Designing an antibody against a Pseudoramibacter DUF2513 protein

The target, a DUF2513 domain-containing protein from Pseudoramibacter, poses a problem of mixed chemistry. Its helices and loops set greasy side chains beside charges of both signs, so a binder must cover the former without stranding the latter away from water.

Target sequence, possibly a single domain: MKLNNDCVRDILLCIEGLSFGQTLEIPDLLNAYPQYSEDELTYTCLKLSEANLIECQIYTYINMSVPGISRIMDLTSEGHQFINKIRDKTVWAKIKSKLPEAVINSIPALIQAINSLAMK

Starting antibody Fv, with heavy (HC) and light (LC) chains: VH: EVQLVESGGGLVQPGGSLRLSCAASGFISFLSQMNWVRQAPGKGLEWVSYITAVDGDTYYADSVKGRFTISRDNAKNSLYLQMNSLRAEDTAVYYCARAVYHDVRGGRYPVMEYWGQGTLVTVSS VL: DIVMTQSPLSLPVTPGEPASISCRSSQSLLDSNGVNLLDWYLQKPGQSPQLLIYLASYRLSGVPDRFSGSGSGTDFTLKISRVEAEDVGVYYCMQDYGLPTFGQGTRLEIK

Numbering runs sequentially along each chain. Antibody residues carry a chain label, and unlabelled residues are the target's. All structures and effects here are computed predictions about the interface, not measurements. Each round tests one replacement against the parent, the best design so far.

Round 1. What does HC F30L do to binding? Result: It impairs predicted binding. In CDR-H1, HC Phe30 lies against Cys14 and Gly17, where glycine's lack of a side chain may welcome a flat ring. The leucine variant cannot be placed reliably, so its contacts are unknown.

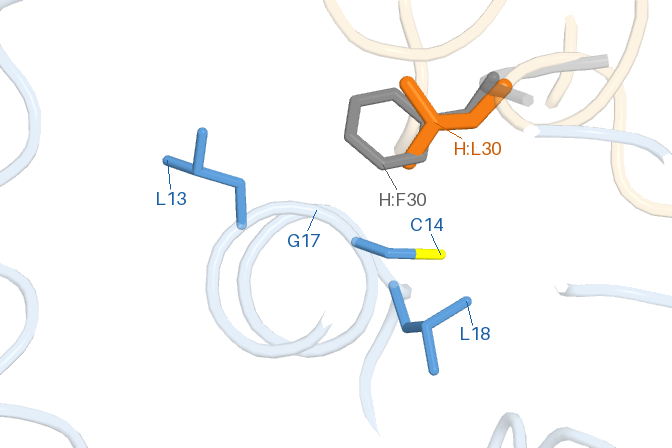
HC F30L near Leu13, Cys14, Gly17 and Leu18, with the old side chain gray, the new one orange and target residues blue. The close-ups each come from a single predicted structure, whose polar contacts are dashed; some don't hold up in repeat predictions, and the text doesn't count them.

Round 2. True or false: HC D57W boosts affinity? Result: False; predicted affinity falls sharply. HC Asp57, in CDR-H2, forms a salt bridge with Lys89. Tryptophan removes the charge and adds bulk, and with no trustworthy pose, either could be responsible.

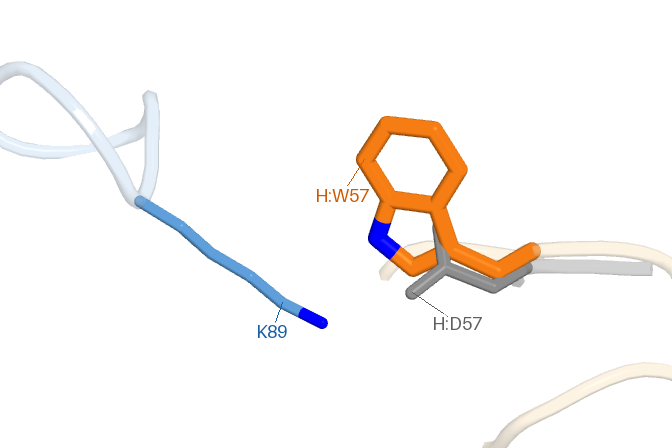
HC D57W, laid onto the parent's pose, beside Lys89.

Round 3. Should HC L31F bind worse than the parent? Result: Yes, much worse by prediction. HC Leu31, in CDR-H1, rests against Cys14 and Asp28. The variant's placement is uncertain, but a rigid ring may be too broad for this space.

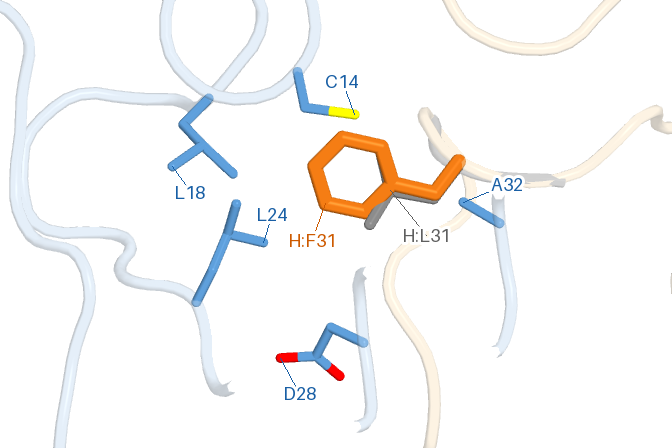
HC L31F, laid onto the parent's pose, among Cys14, Leu18, Leu24, Asp28 and Ala32.

Round 4. How does HC R108Q affect binding? Result: It greatly weakens modelled binding. From CDR-H3, HC Arg108 hydrogen-bonds to the Ala32 backbone and leans on Tyr33 and Pro34. Glutamine yields no dependable pose, leaving the loss unexplained.

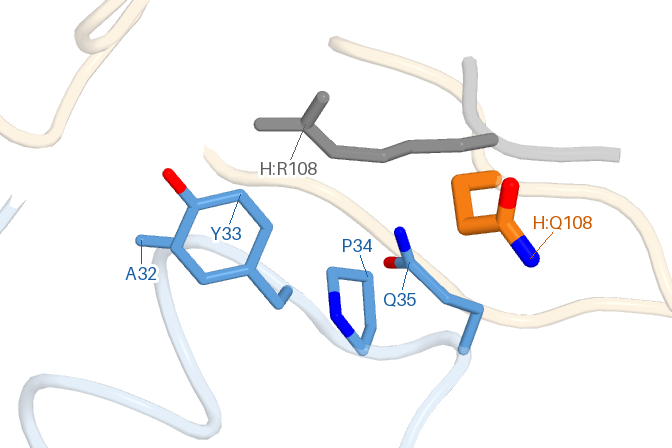
HC R108Q near Ala32, Tyr33, Pro34 and Gln35.

Round 5. True or false: HC R108V raises affinity? Result: True, predicted affinity goes up, and this becomes the parent. Valine gives up arginine's hydrogen bond to Ala32 and its contact with Tyr33, settling against Pro34 and Gln35. Since glutamine fared badly, the benefit probably comes from fitting a compact, nonpolar group against proline, beyond simply shedding a charge.

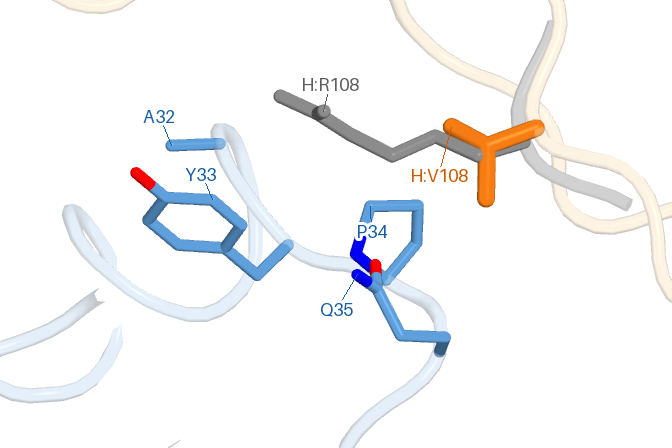
HC R108V near Ala32, Tyr33, Pro34 and Gln35.

Round 6. Is HC L31D a weaker binder than the new parent? Result: Yes, it is predicted to be far weaker. HC Leu31 now touches Ala32 as well as Cys14 and Asp28. The variant's pose is unresolved, but aspartate would plausibly sacrifice hydrophobic contact and repel Asp28.

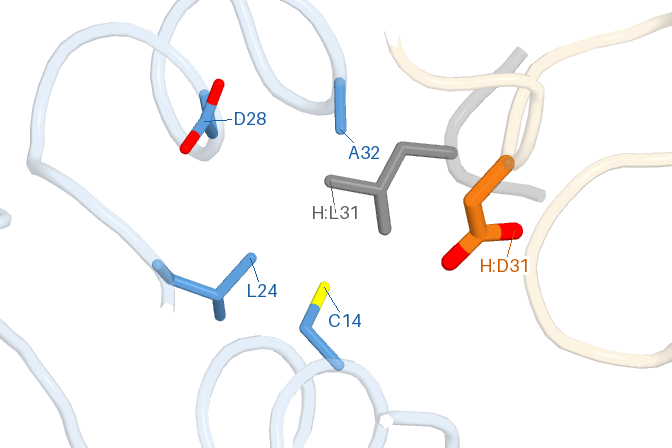
HC L31D, laid onto the parent's pose, among Cys14, Leu24, Asp28 and Ala32.

Round 7. What does HC V54W do to binding? Result: It severely impairs computed binding. HC Val54, in CDR-H2, makes a hydrophobic contact with Leu13. Tryptophan leaves the docking uncertain, perhaps because its double ring needs too much room.

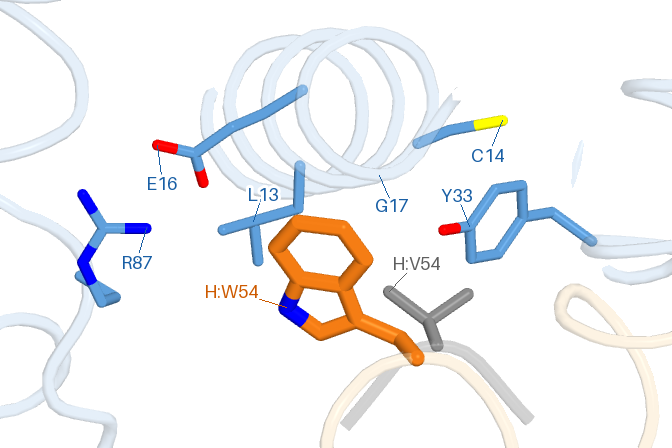
HC V54W among Leu13, Cys14, Glu16, Gly17, Tyr33 and Arg87.

Round 8. True or false: HC V54I improves affinity? Result: False; predicted affinity goes down. Isoleucine keeps valine's contact with Leu13 and also reaches Cys14 and Tyr33, while HC Asp103 loses touch with Gln35. Even one extra carbon may nudge the antibody out of position, so touching more residues need not mean fitting better.

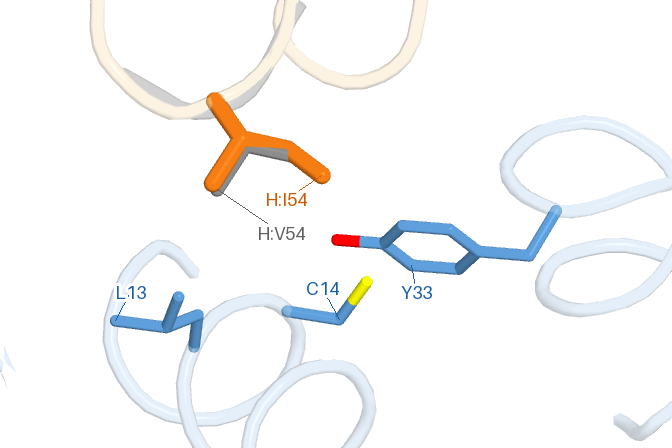
HC V54I against Leu13, Cys14 and Tyr33.

Round 9. Should HC R98T bind worse than the parent? Result: Yes, it is expected to bind far worse. HC Arg98 only grazes Asn31, and the threonine variant has no reliable pose. So faint a contact does not explain the loss, though arginine at the base of CDR-H3 often supports the loop's shape.

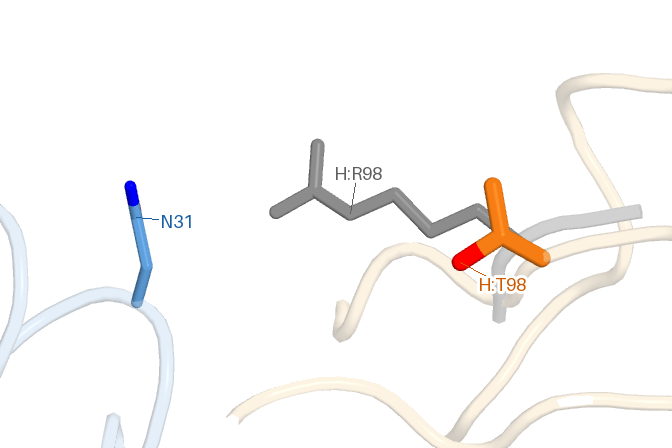
HC R98T near Asn31.

Round 10. How does HC F30W change binding? Result: It weakens predicted binding. Tryptophan keeps aromatic character where HC Phe30 covers Cys14 and Gly17, yet the complex cannot be modelled with confidence. Together with leucine, this suggests that the ring's size and shape matter.

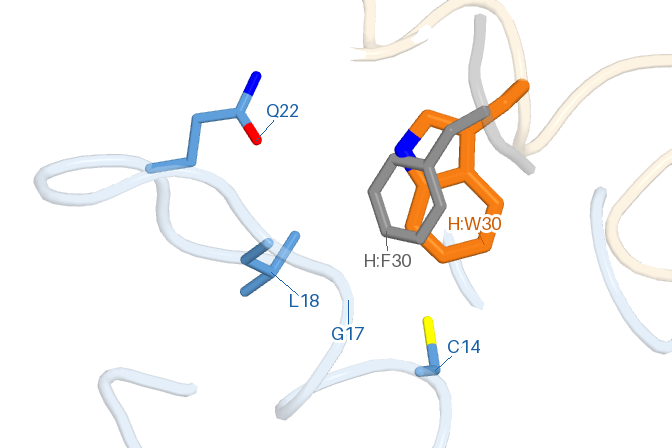
HC F30W near Cys14, Gly17, Leu18 and Gln22.

Round 11. True or false: HC F30S boosts affinity? Result: False; computed affinity drops steeply. Again the pose is uncertain, but small, polar serine could hardly cover Cys14 and Gly17 as phenylalanine does. That would fit a larger loss than with leucine or tryptophan, which both retain hydrophobic bulk.

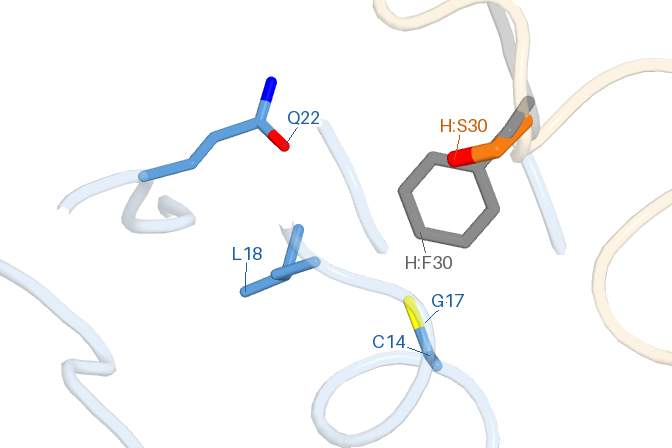
HC F30S near Cys14, Gly17, Leu18 and Gln22.

Round 12. Does HC D55E bind worse than the parent? Result: No, it is predicted to bind far better and becomes the parent. In CDR-H2, HC Asp55 forms a salt bridge with Lys89. Glutamate, longer by one carbon, pairs with Arg9 instead and rests against both Leu13 and Lys89, which keeps HC Asp57 as a partner. That reach apparently outweighs a close approach to the like-charged Asp10 and the loss of HC Asp103's contact with Gln35.

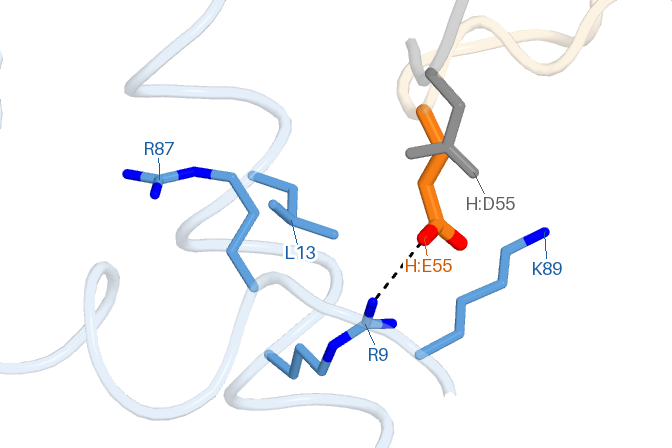
HC D55E among Arg9, Leu13, Arg87 and Lys89.

Round 13. What does HC D57G do to binding? Result: It impairs modelled binding. The salt bridge from HC Asp57 to Lys89 disappears, and glycine makes no lasting contact with the target. Both replacements here remove the acid and lose ground, suggesting that the charge pair matters.

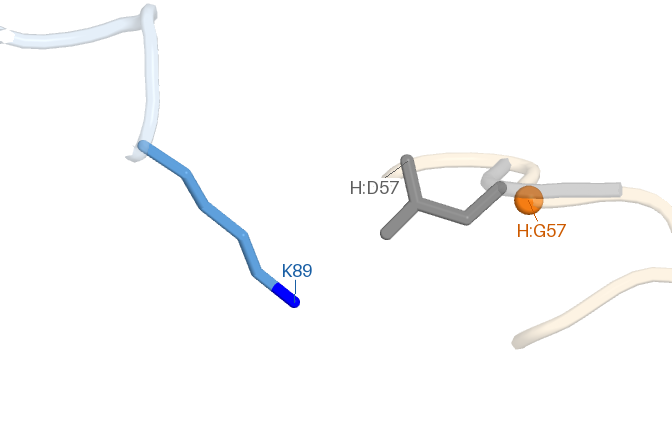
HC D57G beside Lys89.

Round 14. True or false: HC D103K raises affinity? Result: True, predicted affinity rises, and the replacement is carried forward. HC Asp103, in CDR-H3, sits against Pro34, whereas lysine just brushes Pro34 and Gln35. These contacts do not explain the gain, though a positive charge may suit the acidic residues that follow Gln35 in the sequence.

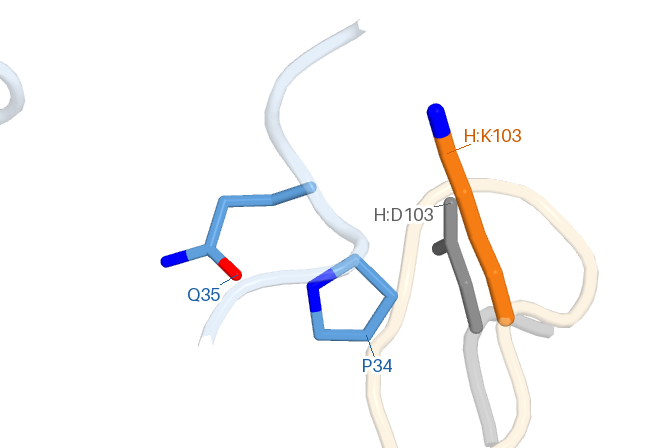
HC D103K near Pro34 and Gln35.

Round 15. Should HC L31M bind worse than the parent? Result: No, it is expected to bind about the same, so leucine stays. Methionine keeps leucine's contacts with Cys14, Asp28 and Ala32 and adds Leu24 and Leu29, while HC Lys103 settles onto Pro34. A flexible nonpolar chain seems to fit where a ring or an acid does not, without profiting from its reach.

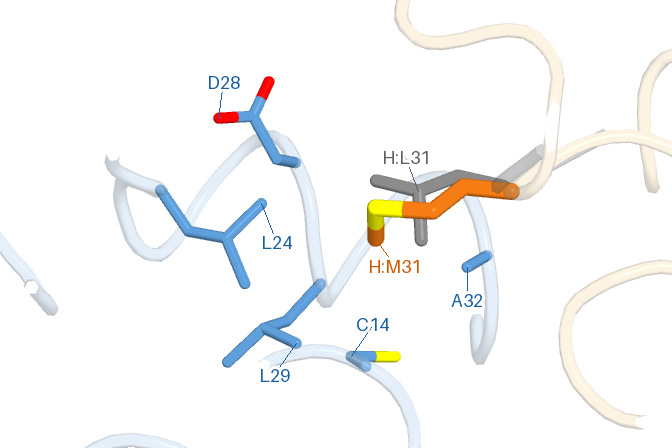
HC L31M among Cys14, Leu24, Asp28, Leu29 and Ala32.

Round 16. How does HC A99G affect binding? Result: It leaves predicted binding essentially unchanged, and the parent stands. Neither alanine nor glycine holds a contact with the target from this CDR-H3 position. Elsewhere, HC Lys103 rests on Pro34 and HC Glu55 is no longer close to Asp10, with no net benefit.

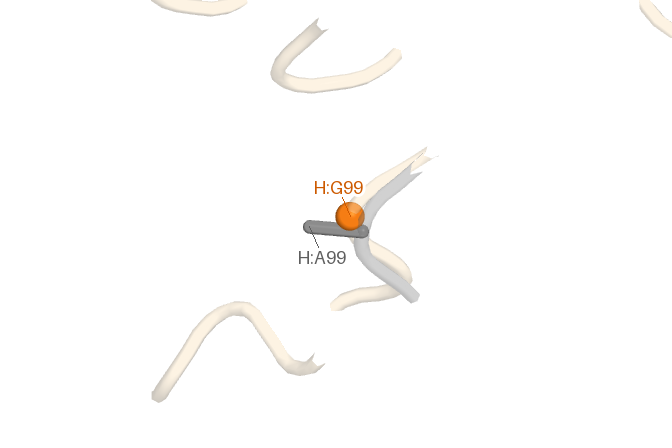
HC A99G, with no target residue close enough to be drawn.

Round 17. True or false: HC E55D boosts affinity? Result: False; predicted affinity falls sharply, so glutamate stays. Aspartate regains the salt bridge to Lys89 and escapes Asp10, but loses Arg9 and Leu13. This reversal supports the idea that reach matters here, since the charge is the same.

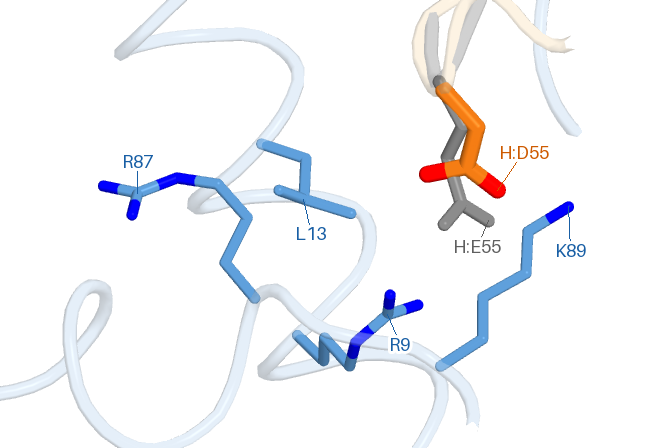
HC E55D among Arg9, Leu13, Arg87 and Lys89.

The best design is the one from round 14, carrying HC R108V, D55E and D103K with the LC unchanged. It is predicted to bind far better than the start, and its interface is modelled with confidence.

Final sequence: VH: EVQLVESGGGLVQPGGSLRLSCAASGFISFLSQMNWVRQAPGKGLEWVSYITAVEGDTYYADSVKGRFTISRDNAKNSLYLQMNSLRAEDTAVYYCARAVYHKVRGGVYPVMEYWGQGTLVTVSS VL: DIVMTQSPLSLPVTPGEPASISCRSSQSLLDSNGVNLLDWYLQKPGQSPQLLIYLASYRLSGVPDRFSGSGSGTDFTLKISRVEAEDVGVYYCMQDYGLPTFGQGTRLEIK

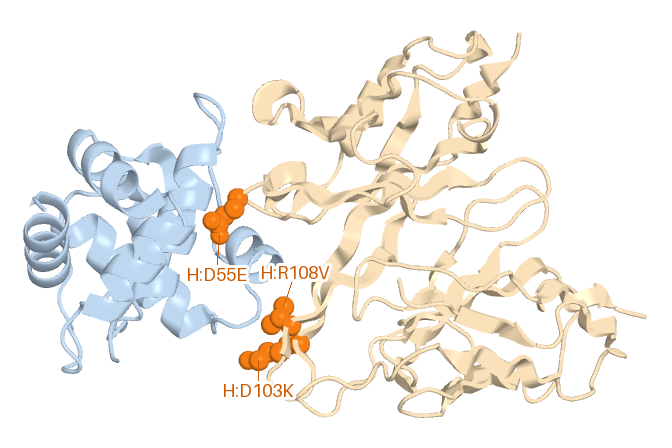
The final complex, with the target pale blue, the antibody pale orange and side chains that differ from the start as orange spheres.

So what does this target want? The predictions favor closely sized hydrophobic groups: HC Phe30 over Cys14, Gly17 and Leu18; leucine or methionine at HC 31 by Cys14, Asp28 and Ala32; and HC Val54, which in the final model meets Leu13, Cys14 and Tyr33. They favor acids facing the basic residues, with HC Glu55 reaching Arg9 and HC Asp57 pairing with Lys89.

Near Pro34, they favor compact, nonpolar valine at HC 108 and, for less clear reasons, lysine over aspartate at HC 103. HC Tyr101 lies against Ala32 and Pro34, while framework residues HC Asn74 and HC Ala75 hydrogen-bond to Gly17 and Ser19, though none of these antibody positions is varied.

The models argue against extra bulk at HC 54, a ring or an acid at HC 31, glutamine at HC 108, and shortening HC Glu55. They also discourage giving up HC Phe30, HC Asp57 or HC Arg98, even though that arginine hardly meets the target.